# A nanobody against a HigA family antitoxin

The starting design is a nanobody (VHH) whose three CDR loops sit on a largely helical face of a HigA family addiction module antitoxin from Nitrobacteraceae.

Target: MTKKLPPVHPGEILREEFLLPMNVSPYAVAAACGVPRTRIERLARQETPVTADTALRLAKYFGTTPNFWMNLQAQFDLEVAEDNSAEELKRIRPRKATFARPLTALIGARSK

Starting design: EVQLVESGGGLVQAGGSLRLSCVASGIILEGHLIAWYRQPPGNERDWVATIIRGVPDYADSVKGRFTVSRDNAKNTLYLQMNSLEPEDTATYYCWDNRSKIWGQGTLVTVSS

Co-folded model of the target and the binder:
């Protein structure tokens, strides 16, 4: 295999890690979440992205945070965009950073 | 056959740090949703953290203090625990969501 694996859509994660192992249909999830069944069906078929509204509902139903779903979507979008634009991105030359790293980097090291 | 083996538990003073390991066999850890749970003495197992495809999720009680990470070459999941508190005392378990397999657990005791 001479190229990297395709980006993983959040719908694949929903299907493979939640729906199938828990034996729960997209219809049942939609009913529990108070949304049209097609919203969950299309997501599971990887036809639509996870929206913030869907992320909140899936988080409540499955016991994740909403950010879990949004971060899966963001990672997918970045990977697809990178694959589509790799040569154009190589031509962009970084500007010297004008945003200085805040002293708060030491605050992060003191973590709560 | 899927096996998960946790290690790295021990006795630590409050404010201290520990790093737990979960070594997987029978699966390629990178492609699975893997979670850390903990069982405080006399209580049920509580969710701690999850990771899938580099996307982590954390329970509110550990956010900012615990970090989940993965070493694909060693097929190993890590839980870095900082700023430990006595209420973090528990047996910590690794869980593979697809196979529904638990590890044996590793005991963490945080003294005040």
């Amino acid at each position: 295999m001479t190229k990297k694996l395709p980006p993983v859509h959040p719908g694949e994660i929903l299907r493979e890690e939640f729906l199938l192992p828990m034996n729960v249909s997209p219809y049942a999830v939609a009913a529990a979440c108070g949304v049209p069944r097609t919203r969950i069906e299309r997501l599971a078929r990887q036809e639509t992205p996870v929206t913030a509204d869907t992320a909140l509902r899936l988080a409540k139903y499955f016991g994740t945070t909403p950010n879990f779903w949004m971060n899966l979507q963001a990672q997918f979008d970045l990977e697809v965009a990178e694959d589509n634009s790799a040569e154009e991105l190589k031509r962009i030359r970084p500007r010297k950073a004008t945003f200085a790293r805040p002293l708060t980097a030491l605050i992060g090291a003191r973590s709560k | 056959e899927v096996q998960l083996v946790e290690s790295g538990g021990g006795l630590v003073q409050a404010g201290g740090s520990l790093r737990l390991s979960c070594v997987a066999s029978g699966i390629i850890l990178e492609g699975h949703l893997i979670a850390w749970y903990r069982q405080p003495p006399g209580n049920e197992r509580d969710w701690v953290a999850t990771i899938i495809r580099g996307v982590p999720d954390y329970a509110d009680s550990v956010k900012g203090r615990f970090t989940v990470s993965r070493d694909n070459a060693k097929n190993t999941l890590y839980l870095q625990m900082n700023s430990l508190e006595p209420e973090d005392t528990a047996t910590y378990y690794c869980w593979d969501n697809r196979s529904k397999i638990w590890g044996q657990g590793t005991l963490v005791t945080v003294s005040s």

Residues are numbered sequentially along each chain, not by an antibody scheme. CDR1 lies against the target's Glu17 and Phe18, CDR2 covers a patch around its Phe68, and CDR3 reaches its Glu17 and Pro21. All structures and binding outcomes here come from a prediction model rather than from measurement.

## CDR2 and the flanking loops

The first candidate carries G31H/H32F/D57W. Binder Gly31 and His32 only graze target Glu17, while Asp57 hydrogen-bonds to the side chain and backbone of target Thr65 and rests against Phe68. It ranks far lower than the start, with no reliable pose. Losing the aspartate's bonds is a plausible cause, but the edits cannot be separated.

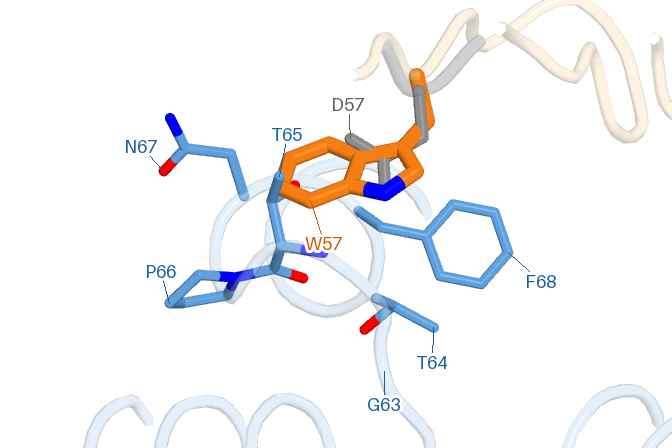
D57W laid onto the starting pose near target Thr65 and Phe68, with the old side chain gray, the new one orange and target residues blue. In every panel, a dashed line is a polar contact in that particular model; a bond that most other predictions lack is treated as absent in the text.

P56W replaces a CDR2 proline that just brushes target Phe68. The edit is predicted to be harmful. The pose shifts and the tryptophan meets Lys112 at the target's C-terminus. Binder Arg53 and Arg98 gain salt bridges to target Glu79 and Glu12, but Asp57 loses Phe68 and the Thr65 backbone, and Lys100 loses its bond to Pro21. The new contacts apparently do not repay the displacement.

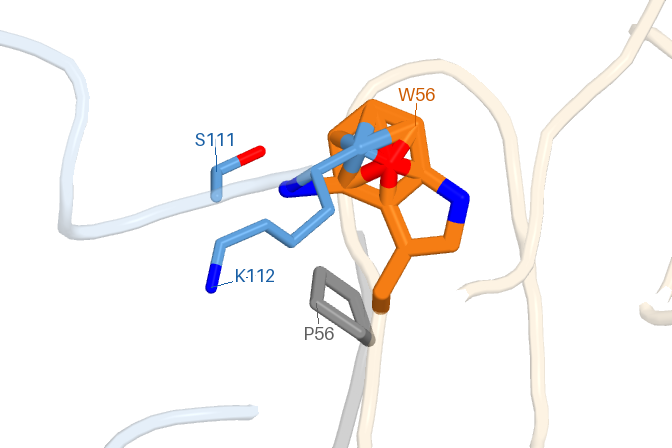
P56W with target Ser111 and Lys112.

In CDR3, N97D changes an asparagine that hydrogen-bonds to both the side chain and backbone of target Glu17. This candidate scores below the running best and has no dependable pose. Aspartate lacks the amide's hydrogen-bond donor and probably repels the glutamate.

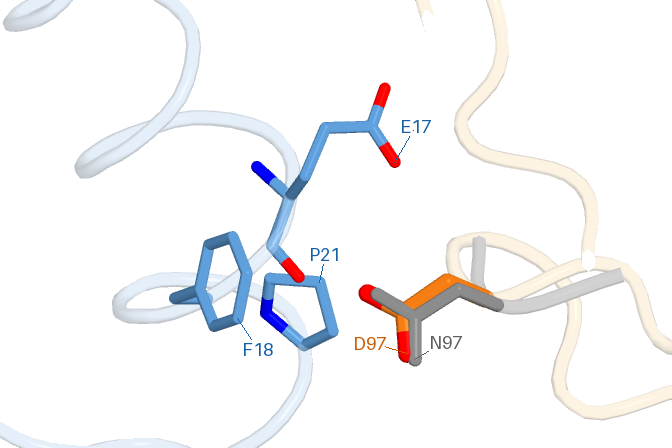
N97D with target Glu17, Phe18 and Pro21.

D57N makes the opposite swap, acid to amide, at the binder residue bonded to target Thr65. It is predicted to bind far more weakly, and its placement is uncertain. Since the shape hardly changes, the site seems to need the carboxylate, with its charge and its oxygens both able to accept hydrogen bonds.

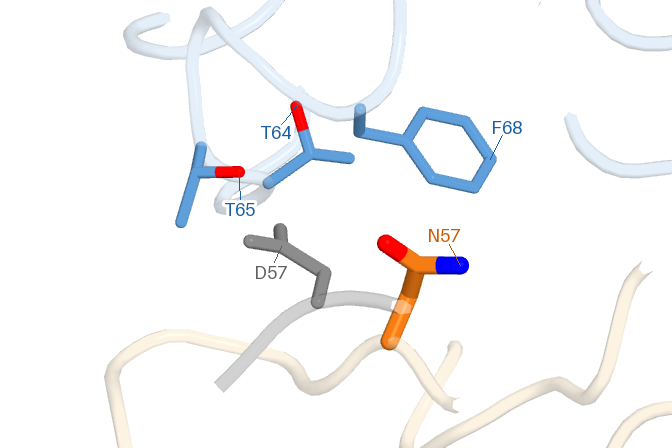
D57N with target Thr64, Thr65 and Phe68.

Next door, Y58F removes the hydroxyl from a binder tyrosine at the fringe of target Thr65. The edit is predicted to be harmless but no help, and is not kept. Phenylalanine stays just as peripheral, suggesting that the hydroxyl contributes little.

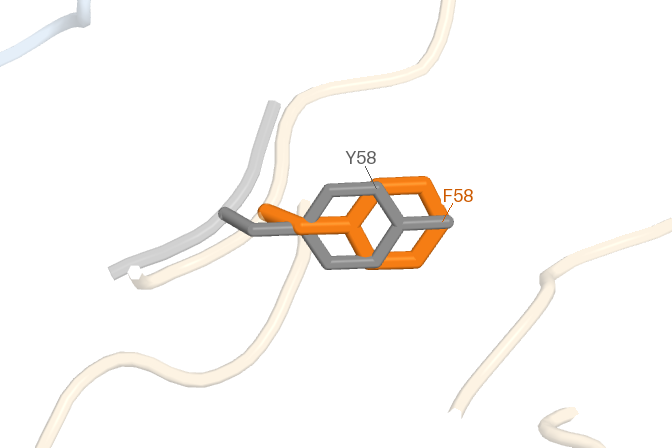
Y58F, with no target residue close enough to be drawn.

G54D/D57K/N97T alters a glycine skimming target Gln75, together with the binder residues bonded to Thr65 and Glu17. The candidate ranks lower, without a trustworthy pose. Charge reversal at position 57 is a likely contributor given D57N, though the other edits may share the cost.

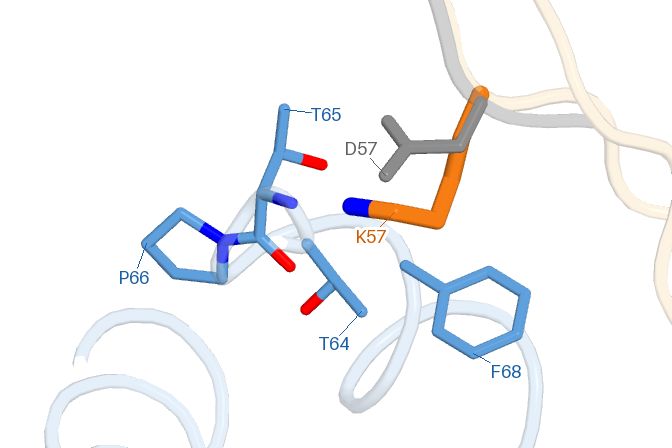
D57K laid onto the starting pose near target Thr64, Thr65 and Phe68.

## Around target Glu17 and Gln75

Binder Leu33 lies against target Glu17 and Phe18 and bonds to Glu17 through its own backbone. The edit L33I is predicted to be severely damaging, and no convincing pose emerges. Isoleucine is just as hydrophobic but branches closer to the backbone, which may spoil a close fit.

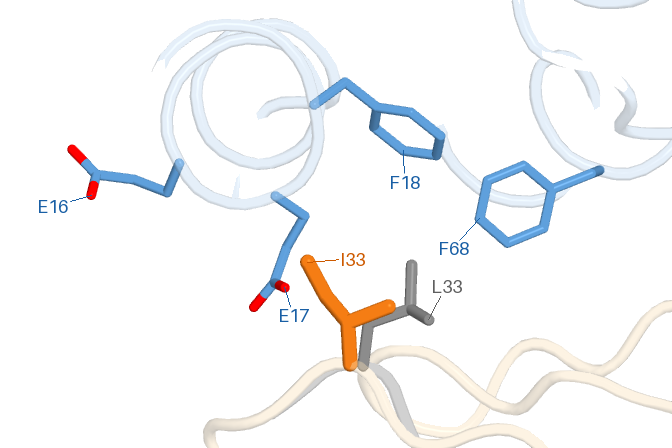
L33I laid onto the starting pose near target Glu17, Phe18 and Phe68.

R53S/G54L/V55K rewrites the tip of CDR2. Arg53 touches target Val8 and bonds through its backbone to Gln75, Gly54 is barely engaged, and Val55 nestles against Phe68, Asn71 and Leu72. The candidate scores far below the running best and cannot be placed reliably. A charged lysine probably suits the valine's largely nonpolar site poorly, but that edit is not isolated.

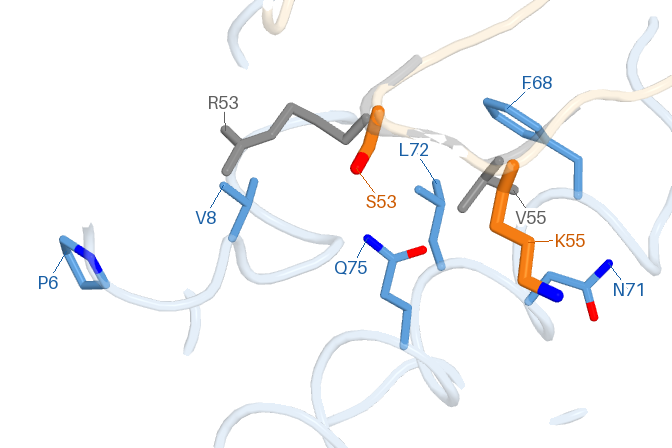
V55K and R53S laid onto the starting pose near target Val8, Phe68, Leu72 and Gln75.

R98A trims the CDR3 arginine that lies along target Glu17 and forms a salt bridge with it. Predicted binding is weaker. Alanine makes no lasting contact, Leu33 loses Phe18 and its bond to Glu17, and Lys100 loses its bond to Pro21, although Arg53 pairs with target Glu79. The arginine seems to steady its neighbours as well as supply charge.

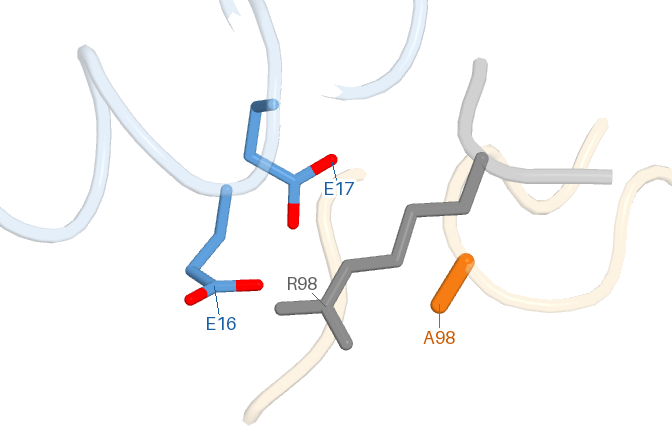
R98A with target Glu16 and Glu17.

N97Q lengthens the binder amide bonded to target Glu17 by one methylene. It ranks higher and becomes the running best. Glutamine keeps the bond to the Glu17 backbone and trades the side-chain bond for packing against that residue. The added reach probably lets a neutral amide fit more snugly.

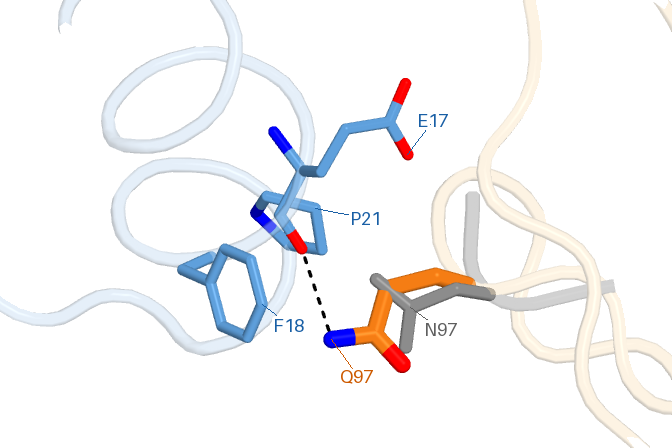
N97Q with target Glu17, Phe18 and Pro21.

On this new background, L33G removes the binder side chain that touches target Glu17 and Phe18. The candidate is predicted to bind much more weakly. The backbone bond to Glu17 survives but the packing is gone. Together with L33I, this suggests that both the bulk and the shape of leucine matter.

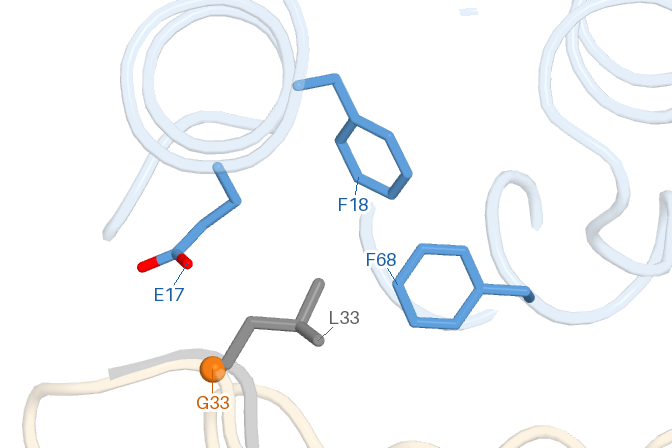
L33G with target Glu17, Phe18 and Phe68.

## CDR1 and the tip of CDR2

G31L/R53G/P56L replaces two lightly engaged binder residues, Gly31 near target Glu17 and Pro56 near Phe68, along with the arginine that touches Val8 and Gln75. It ranks far lower, with the pose unresolved. Lost arginine packing or a floppier CDR2 could be responsible, as could the bulk at position 31.

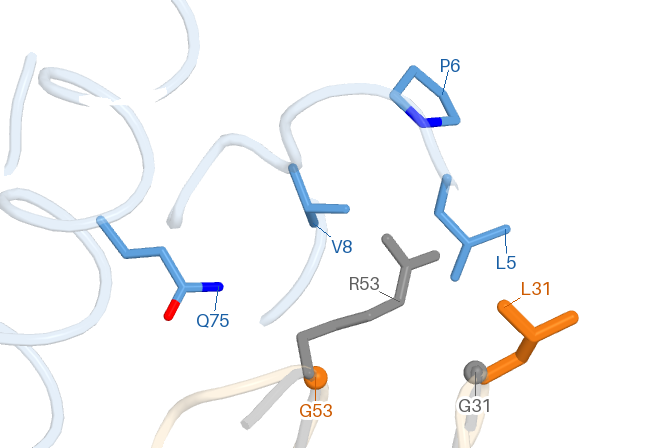
R53G and G31L laid onto the running best's pose near target Leu5, Pro6, Val8 and Gln75.

G31T alone puts a small polar side chain on the glycine at the edge of target Glu17. The edit is predicted to be advantageous and is carried forward with N97Q. Threonine only brushes target Leu5 and Glu17, while binder Arg53 gains a bond to the Pro6 backbone and Ile52 loses a contact with Glu17. The threonine's own contacts explain little, so it may act by settling the loops.

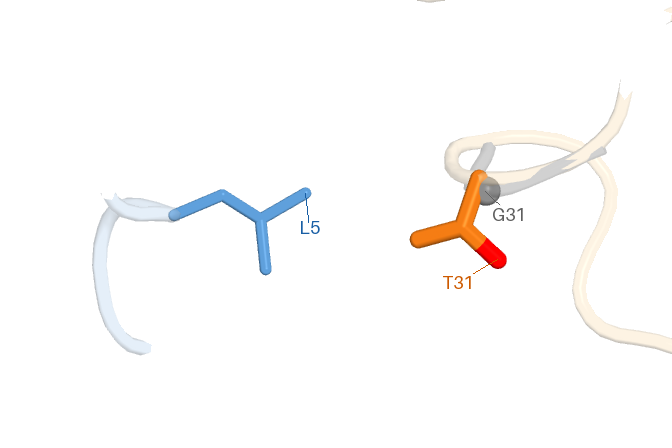
G31T with target Leu5.

In E30N/G54A/V55S, the binder's Glu30 starts against target Leu5, Gly54 near Gln75, and Val55 against Phe68, Asn71, Leu72 and now Gln75. The combination is predicted to be very harmful and yields no credible pose. Serine would offer less nonpolar surface than valine, a possible cause that this candidate cannot single out.

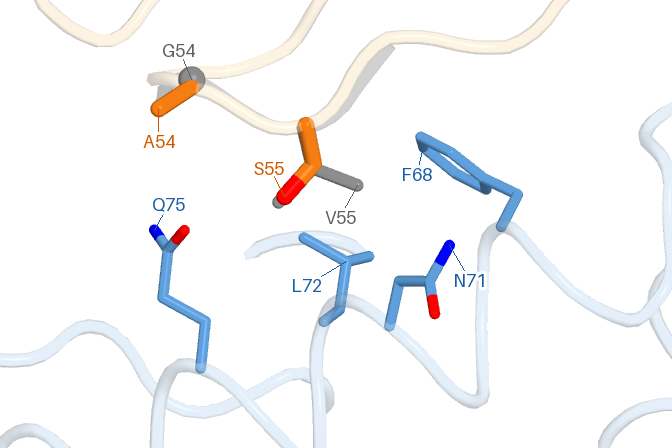
V55S and G54A laid onto the running best's pose near target Phe68, Asn71, Leu72 and Gln75.

H32G/L33K/P56S changes the binder leucine on target Glu17 and Phe18, plus the marginal contacts of His32 with Glu17 and Pro56 with Phe68. It scores far below the running best, and its pose is in doubt. The other substitutions at position 33 make the missing leucine a likely factor, even with an acid nearby for lysine to pair with.

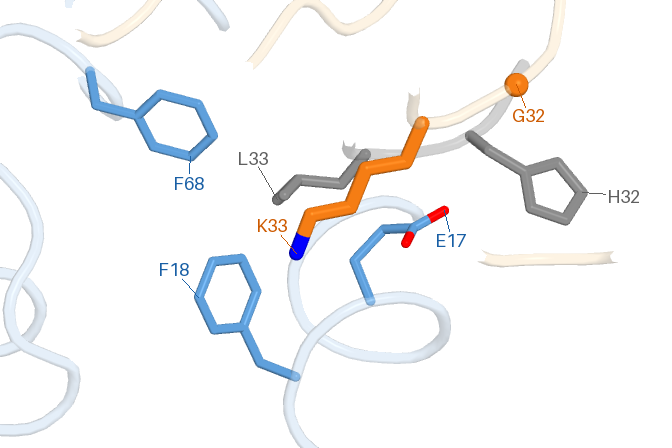
L33K and H32G with target Glu17, Phe18 and Phe68.

## The Phe68 patch and Pro21

I52A/G54K/K100R spans CDR2 and CDR3. Ile52 contacts target Ile13 and Phe68, Gly54 skims Gln75, and Lys100 rests on Pro21 and bonds to its backbone. This candidate is predicted to bind more tightly, and all three edits join the running best.

Lys54 lies along target Gln75 and forms a salt bridge with Glu79. Ala52 keeps Phe68 but releases Ile13, and binder Leu33 now reaches Phe68 too. Arg100 stays on Pro21 without the hydrogen bond, and Arg53 loses its bond to Gln75. The salt bridge and the repacking are both plausible reasons, but no edit can take the credit alone.

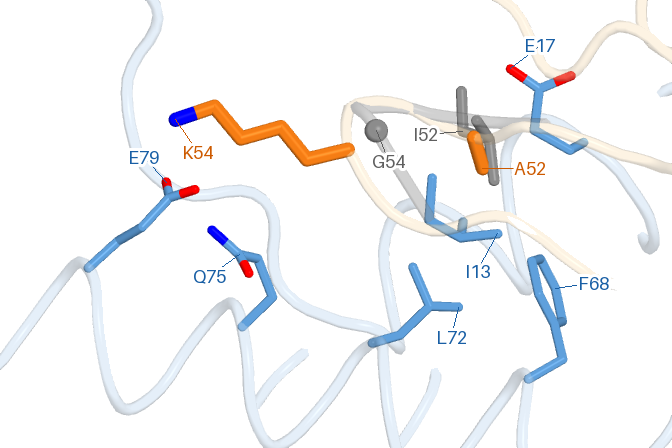
I52A and G54K with target Ile13, Phe68, Gln75 and Glu79.

V55A/P56L/R100K shrinks the binder valine on target Phe68, Asn71, Leu72 and Gln75, replaces the proline beside Phe68, and restores lysine at the Pro21 contact. It ranks far lower and is dropped. Ala55 keeps only Asn71 and Leu72, while the Leu56 backbone bonds to Asn71 and Lys100 regains the Pro21 backbone. The lost packing or the lost proline probably outweighs these bonds.

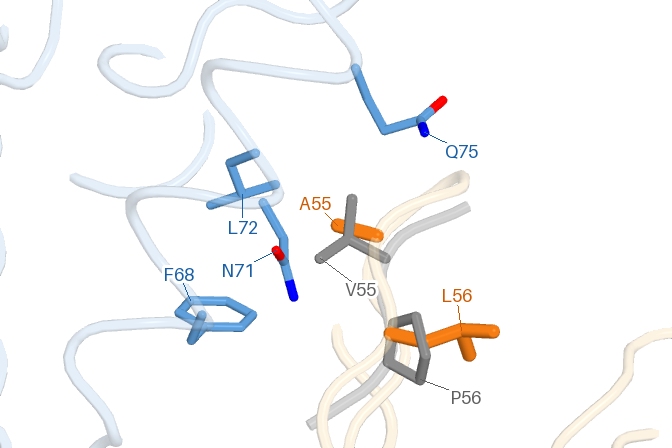
V55A and P56L with target Phe68, Asn71, Leu72 and Gln75.

## What the target wants

The overall best design carries G31T/I52A/G54K/N97Q/K100R. It ranks far higher than the start and has a confidently predicted interface.

Final design: EVQLVESGGGLVQAGGSLRLSCVASGIILETHLIAWYRQPPGNERDWVATIARKVPDYADSVKGRFTVSRDNAKNTLYLQMNSLEPEDTATYYCWDQRSRIWGQGTLVTVSS

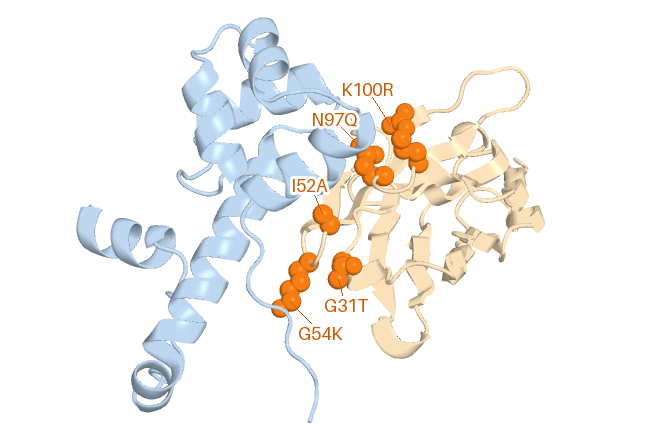
The final complex, with the target pale blue, the binder pale orange and side chains that differ from the start as orange spheres.

Around target Glu17 and Phe18, the predictions favor leucine at binder position 33, a neutral glutamine at 97 and a positively charged arginine at 98. Around Thr65 and Phe68, they favor the carboxylate of binder Asp57 and, on evidence from combined edits only, a nonpolar valine at 55.

At the rim, threonine is preferred to glycine at binder position 31, and Arg53 meets the target's N-terminal loop. Ala52, Lys54 and Arg100 are supported as a set, with the lysine facing target Glu79.

The predictions argue against reshaping or removing the Leu33 side chain, neutralizing Asp57, placing an acid at 97 and trimming Arg98. Pro56 also appears worth keeping despite its slight contact, since every candidate that replaces it ranks lower.